A single glutamine on one of the target's helices met three consecutive residues of the starting antibody's CDR-H3 loop. Around it lay a site made of that helix, nearby strands and a loop near the N-terminus. The target was the UPF0145 protein W823_26935, from Actinomycetes.

Target sequence: MMGRRRIVSFMIIVTTNDIPGYRITYTFGECFGLTVRSRNIGSNLGAGFKAMAGGELKGVTQLLHDCRQEALQRLATEAQQRGANAVVAFRFETTEFGGTGIEVCAYGTAVGVEALPGTTPPA

Starting antibody Fv: VH: EVQLVESGPGLVKPSETLSLTCTVSRFSVRNFSQTWIRQPPGKGLEWIGGIDPRGDTYYSSWAKSRVTISVDTSKNQFSLKLSSVTAADTAVYYCARVLDSYFGPSASIDLWGQGTLVTVSS VL: DIQMTQSPSSLSASVGDRVTITCQSIKSADDISVGWYQQKPGKAPKLLIYEASNLLSGVPSRFSGSGSGTDFTLTISSLQPEDFATYYCAGYDDDTDLFTFGQGTKVEIK

Predicted structure:
Amino acid sequence: MMGRRRIVSFMIIVTTNDIPGYRITYTFGECFGLTVRSRNIGSNLGAGFKAMAGGELKGVTQLLHDCRQEALQRLATEAQQRGANAVVAFRFETTEFGGTGIEVCAYGTAVGVEALPGTTPPA
Amino acid sequence: EVQLVESGPGLVKPSETLSLTCTVSRFSVRNFSQTWIRQPPGKGLEWIGGIDPRGDTYYSSWAKSRVTISVDTSKNQFSLKLSSVTAADTAVYYCARVLDSYFGPSASIDLWGQGTLVTVSS
Amino acid sequence: DIQMTQSPSSLSASVGDRVTITCQSIKSADDISVGWYQQKPGKAPKLLIYEASNLLSGVPSRFSGSGSGTDFTLTISSLQPEDFATYYCAGYDDDTDLFTFGQGTKVEIK
Repeated sequence: MMGRRRIVSFMIIVTTNDIPGYRITYTFGECFGLTVRSRNIGSNLGAGFKAMAGGELKGVTQLLHDCRQEALQRLATEAQQRGANAVVAFRFETTEFGGTGIEVCAYGTAVGVEALPGTTPPA
Repeated sequence: EVQLVESGPGLVKPSETLSLTCTVSRFSVRNFSQTWIRQPPGKGLEWIGGIDPRGDTYYSSWAKSRVTISVDTSKNQFSLKLSSVTAADTAVYYCARVLDSYFGPSASIDLWGQGTLVTVSS
Repeated sequence: DIQMTQSPSSLSASVGDRVTITCQSIKSADDISVGWYQQKPGKAPKLLIYEASNLLSGVPSRFSGSGSGTDFTLTISSLQPEDFATYYCAGYDDDTDLFTFGQGTKVEIK
């Protein structure tokens, strides 16, 4: 028998203050996940040339996408450790560090939620 | 503070069923996967099995024939039954919480009970 | 079930030493999730590192993990008195949803 794939995370993360169909039953407080990347992105000749042409920098786009996913994963992990099954008011924040790197922070409020009658959990 | 507590008889006779309950506080068993691990005295950790929020169970290959893991959401508890025990089943038994990945299918065991010794003896 | 082969089984080290413990799996880093656990005598294990390299919140930064191919490594950059313990790796196989622990590595004071 083939092995069974596990459903990816039971955590719900939203940018809103509530989740339709769910009731917040407990608040664990603020929660965040960080990642920091080197400023050497975009310093090579290829990245500089594409920026001058105004087109998409696919290598930089992929790196920034990966940074956001990593920060979000760390937010979800921190929320889980506290016992939360949801994060509300989720936001990203980005900051440059004096020439050394770029920080990506995912943050929000870690909460416990329960489905209201008739609510089907997201797939 | 203690969030998972194992309970049950500390002594079990050979051929009988070992039965343990894990009482959970500060999080809901409905929202997390749970697992059982054992450690024979002076030996390493041995994973037994687990149960996820949908109620699906997973067992190590040695456990499949003798182990049942179940959950009682109304009591916020989950349990282990191990049938036909022998002296080789003498161990400290831990209940624990599974930490899931948000994007990938990965897991680890982040929160452990203190463990309870179960001795199999006549 | 996957197999996790951990080495060494024990080691002796002094405070301040760099310590490296390895764990090997038949499956590559792309197909399993490796965690590292610390256990002191009479206590439950405690998770240090998840997904091979991610340090759990509250774990000292001298602990680090890495994984490449079938090889996974726990490193303690400067051993402290509280780090004398037994360390376990465990692999989670996402095809079967099964965990397997390595045999453990006892880190002792020299």

All structures and binding outcomes here came from computation, and none was measured. Numbering runs sequentially along each chain. Each trial was compared with the baseline, the best design up to that point.

## Trial 1: L99I/G104R

Both swaps fell in heavy-chain CDR-H3, where Leu99 lay against target Thr77 and Gln80, and Gly104 grazed target Val8. The pair was superior by the score and became the baseline.

Ile99 kept only Gln80, and Arg104 found no lasting partner. Elsewhere, heavy-chain Ser33 gained a hydrogen bond to the target's Ile7 backbone, and light-chain Tyr50 gained one to Thr77. The benefit may have been indirect.

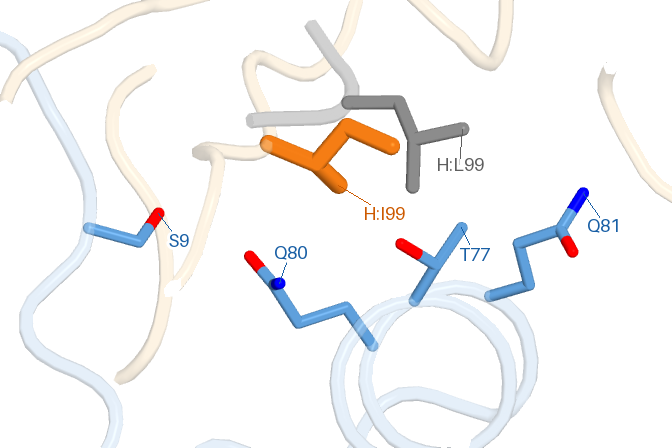
Heavy-chain L99I near target Thr77 and Gln80, with the old side chain gray, the new one orange and target residues blue. These views use one predicted model apiece and draw its polar contacts as dashes; the text goes by what most predictions agree on, which may be fewer bonds.

## Trial 2: F32Y/G50A

Heavy-chain Phe32 rested on target Gln80, Gly83 and Ala84, while heavy-chain Gly50 skimmed Ile7. Enlarging both was predicted to weaken binding greatly.

The model could not place the antibody with confidence. Either the added hydroxyl or the added methyl might have caused crowding.

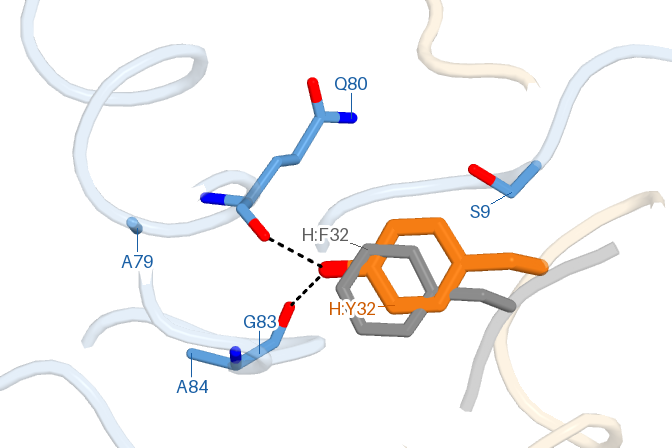
Heavy-chain F32Y near target Gln80, Gly83 and Ala84.

## Trial 3: Y102F

Heavy-chain Tyr102 sat among target Met11, Ile13, Leu72 and Ala76, its backbone hydrogen-bonded to Gln73. Removing its hydroxyl gave a design far inferior by the score.

No reliable complex emerged. The hydroxyl apparently mattered even in these nonpolar surroundings, though the contacts did not show why.

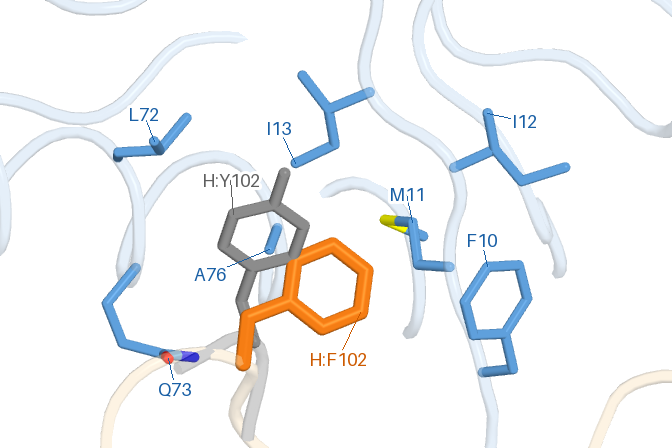
Heavy-chain Y102F among target Met11, Ile13, Leu72 and Ala76.

## Trial 4: F32Q/I99L

Heavy-chain Phe32, on target Gln80, Gly83 and Ala84, became glutamine, and heavy-chain Ile99, on Gln80, reverted to leucine. Predicted binding was essentially unchanged, so the baseline stood.

Gln32 hydrogen-bonded to the backbone of target Gln80 and Ala84, and Leu99 regained Thr77, but contacts with Ile7 were lost. Gains and losses may have cancelled.

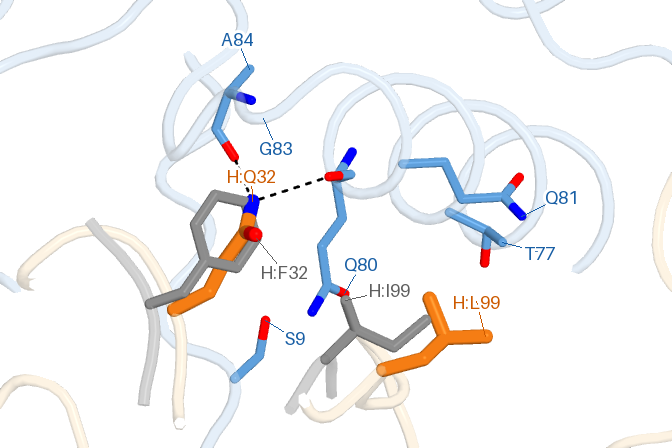
Heavy-chain F32Q/I99L near target Thr77, Gln80, Gly83 and Ala84.

## Trial 5: N54Y

Light-chain Asn54, in CDR-L2, had no consistent contact with the target. Tyrosine there was predicted to strengthen binding, and was carried forward.

Tyr54 lay against target Glu70, Gln73 and Arg74. Its ring probably spanned a gap that asparagine could not, covering the long side chains on this face of the helix.

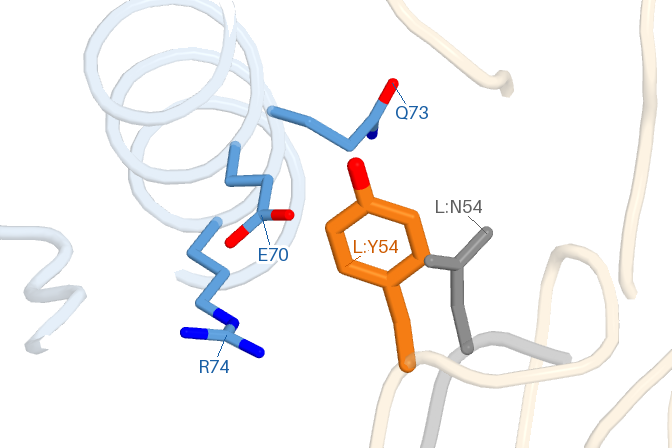
Light-chain N54Y beside target Glu70, Gln73 and Arg74.

## Trial 6: S101G/F103I

Heavy-chain Ser101 by now only brushed target Gln73, while heavy-chain Phe103 leaned on Gln69, Leu72 and Gln73. With both swaps, the design was superior by the score and became the baseline.

Ile103 kept those partners and restored a backbone hydrogen bond to Gln73 that had disappeared in trial 1. The Gly101 backbone bonded to target Ser9, and heavy-chain Asp100 to the Phe10 backbone. Heavy-chain Asp52 and Pro53 settled against Phe10, while Ser33 released Ile7. Smaller side chains perhaps let CDR-H3 fit better, but neither swap was tested alone.

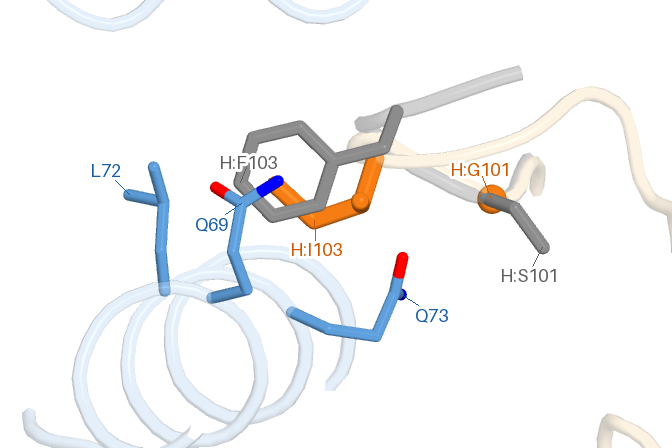
Heavy-chain S101G/F103I near target Gln69, Leu72 and Gln73.

## Trial 7: F32D/Y58K

Two heavy-chain rings were exchanged for charges: Phe32, on target Gln80 and Gly83, and Tyr58, in faint contact with Arg4 and Arg5. The result was far inferior by the score.

The antibody's position became uncertain. Aspartate might have been repelled by backbone carbonyls at the helix end, or lysine by the arginines.

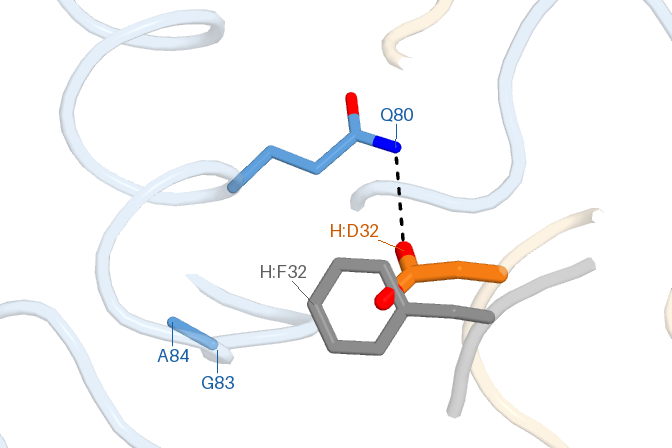
Heavy-chain F32D near target Gln80, Gly83 and Ala84.

## Trial 8: D110T/Y50F

Heavy-chain Asp110 just reached target Gln81, and light-chain Tyr50, a framework residue, pressed on Thr77. Together, the swaps were predicted to weaken binding.

Phe50 kept Thr77 and Thr110 hydrogen-bonded to Gln81. However, heavy-chain Arg97 lost its bond to the Gln81 backbone, and light-chain Tyr54 left Arg74. Asp110 may have been positioning Arg97, although the missing hydroxyl could also have mattered.

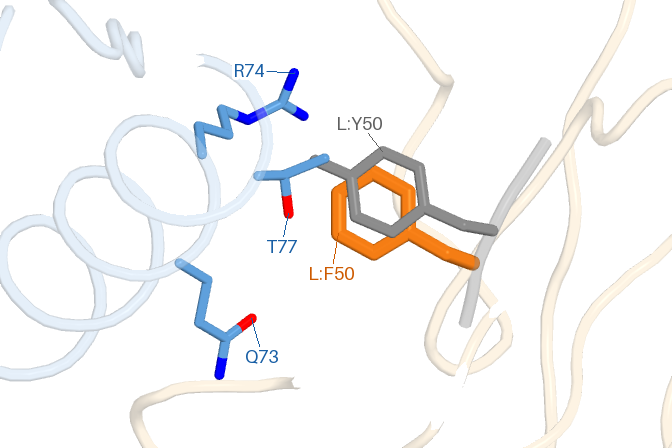
Light-chain Y50F near target Gln73, Arg74 and Thr77.

## Trial 9: Y58W

Heavy-chain Tyr58, in CDR-H2, made only glancing contact with target Arg4 and Arg5. Tryptophan proved inferior by the score.

Trp58 covered target Arg5, Arg6 and Ile7 and hydrogen-bonded to the Arg5 backbone. Meanwhile, heavy-chain Gly101 lost its bond to Ser9, and heavy-chain Arg30 its salt bridge with Glu114. The new contacts seemingly came at the expense of more useful ones.

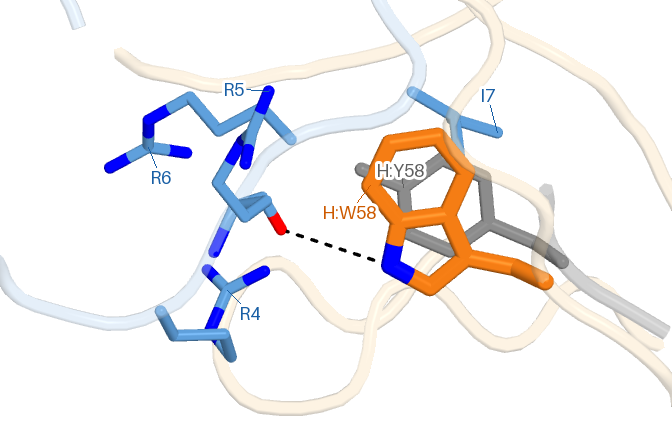
Heavy-chain Y58W beside target Arg4, Arg5, Arg6 and Ile7.

## Trial 10: I103L

Heavy-chain Ile103 touched target Gln69, Leu72 and Gln73. Its isomer, leucine, was predicted to weaken binding.

Leu103 held both glutamines but lost Leu72. Several heavy-chain contacts with target Phe10 also gave way to contacts with Ile7. Side-chain shape apparently counted here, since hydrophobicity had hardly changed.

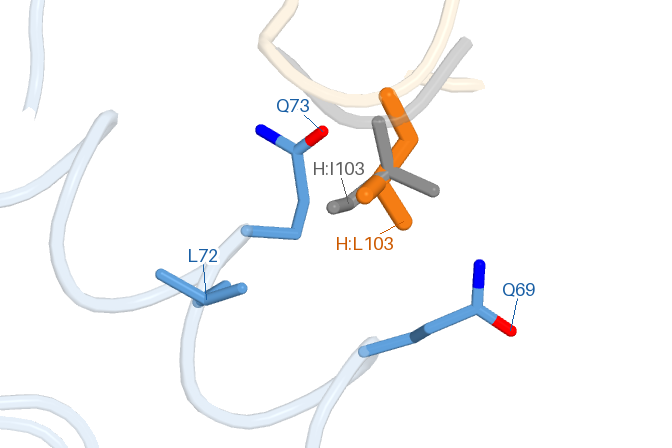
Heavy-chain I103L near target Gln69, Leu72 and Gln73.

## Trial 11: F32I/G101P

Heavy-chain Phe32 lay on target Gln80 and Gly83, and heavy-chain Gly101 bonded through its backbone to Ser9. Binding was predicted to weaken sharply with these swaps.

No trustworthy arrangement was found. Proline restricts the backbone and lacks an amide hydrogen, so it may have distorted CDR-H3, but Ile32 could have shared the blame.

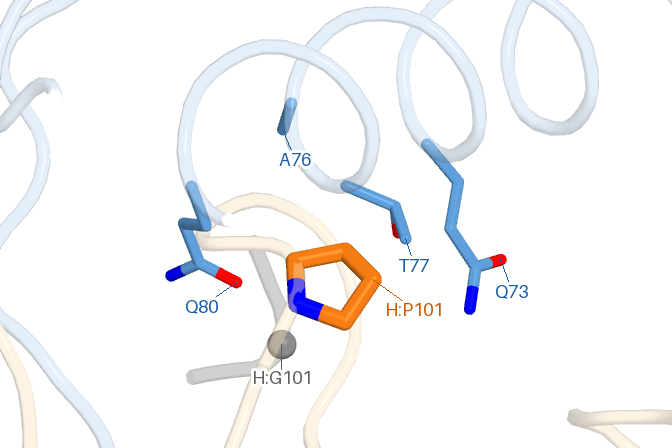
Heavy-chain G101P near target Gln73, Ala76, Thr77 and Gln80.

## Trial 12: Y58N/Y92L

Heavy-chain Tyr58 grazed target Arg4 and Arg5, while light-chain Tyr92, in CDR-L3, had no regular target partner. By the score, this pair was inferior.

Asn58 skimmed target Arg6, and Leu92 met Ile7. Heavy-chain Ser33 bonded to Ile7 and Ser9, but Asp100 and Gly101 lost their bonds to Phe10 and Ser9. Again, engaging Ile7 seemed poor compensation.

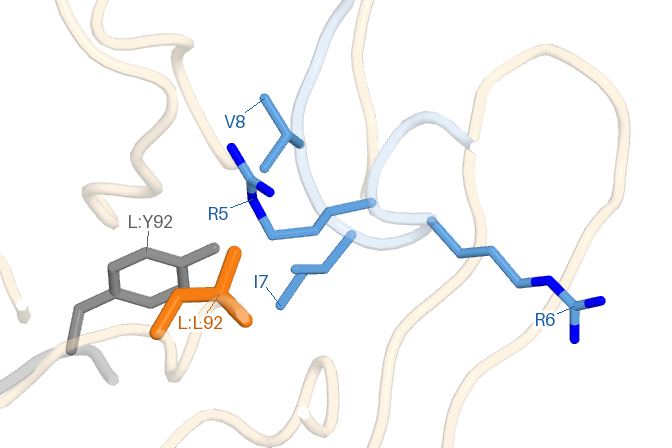
Light-chain Y92L near target Arg5, Arg6, Ile7 and Val8.

## Trial 13: L98M

Light-chain Leu98, in CDR-L3, made no sustained contact with the target. Methionine left the score about level and was not kept.

Met98 stayed similarly uninvolved, which probably explained the tolerance. A new hydrogen bond from light-chain Ser57 to target Glu78 brought no evident benefit.

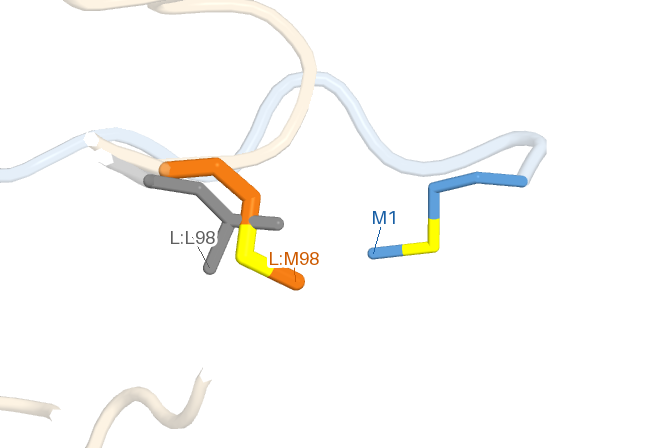
Light-chain L98M with target Met1.

## Trial 14: N31S/S57Y

Heavy-chain Asn31 hydrogen-bonded to target Asn85, and light-chain Ser57 lightly touched Glu78 and Gln81. The model predicted that the two swaps would weaken binding.

Ser31 still touched Asn85 but lost the bond, perhaps because it was too short, and Tyr57 merely brushed Glu78. The CDR-H3 bonds to target Ser9 and Phe10 also vanished.

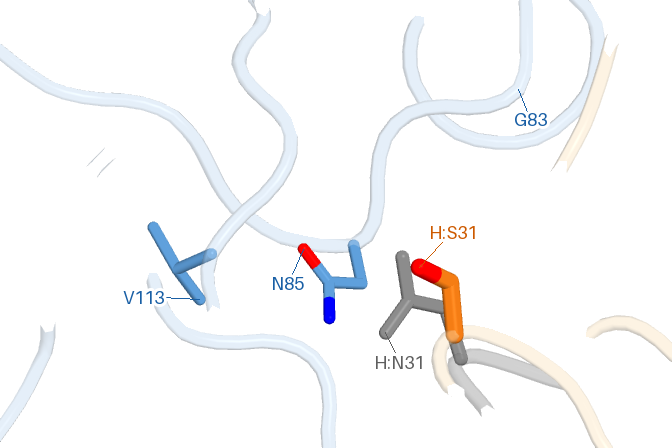
Heavy-chain N31S near target Gly83, Asn85 and Val113.

## Trial 15: R97E/G101R

Heavy-chain Arg97 hydrogen-bonded to the backbone of target Gln81, and heavy-chain Gly101 to Ser9. This combination was far inferior by the score.

The model offered no dependable placement. Glutamate could not replace arginine as a hydrogen-bond donor, and Arg101 may have been too bulky. Either might have sufficed.

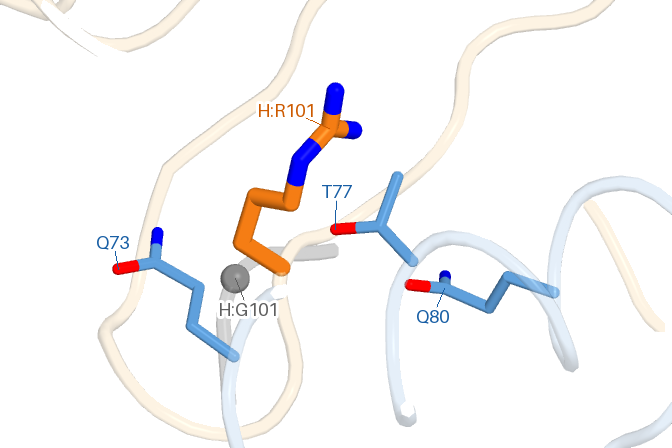
Heavy-chain G101R near target Gln73, Thr77 and Gln80.

## What the target wanted

The best design came from trial 6, carrying heavy-chain L99I/S101G/F103I/G104R and light-chain N54Y. It was far superior to the start by the score, with a confidently modelled interface.

Final sequence: VH: EVQLVESGPGLVKPSETLSLTCTVSRFSVRNFSQTWIRQPPGKGLEWIGGIDPRGDTYYSSWAKSRVTISVDTSKNQFSLKLSSVTAADTAVYYCARVIDGYIRPSASIDLWGQGTLVTVSS VL: DIQMTQSPSSLSASVGDRVTITCQSIKSADDISVGWYQQKPGKAPKLLIYEASYLLSGVPSRFSGSGSGTDFTLTISSLQPEDFATYYCAGYDDDTDLFTFGQGTKVEIK

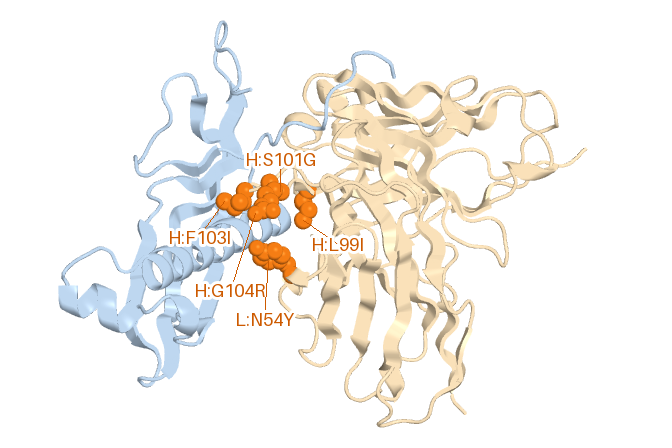
The final complex, with the target pale blue, the antibody pale orange and side chains differing from the start as orange spheres.

The predictions favored tyrosine at heavy-chain 102, among target Met11, Ile13, Leu72 and Ala76, and isoleucine over leucine at 103, against Leu72. They also favored a ring at light-chain 54, covering target Glu70, Gln73 and Arg74. These preferences rested on single swaps.

Paired swaps suggested keeping glycine at heavy-chain 101, and hydrogen-bonding side chains at heavy-chain 97 and 31, facing target Gln81 and Asn85. Heavy-chain 32 accommodated phenylalanine or, alongside I99L, glutamine.

The predictions argued against removing the hydroxyl of heavy-chain Tyr102 and, less certainly, against proline or arginine at 101 or an acid at 32 or 97. Above all, extra contact was not enough: designs that gained target Ile7 while loosening the antibody's hold on Ser9 or Phe10 were repeatedly predicted to bind more weakly.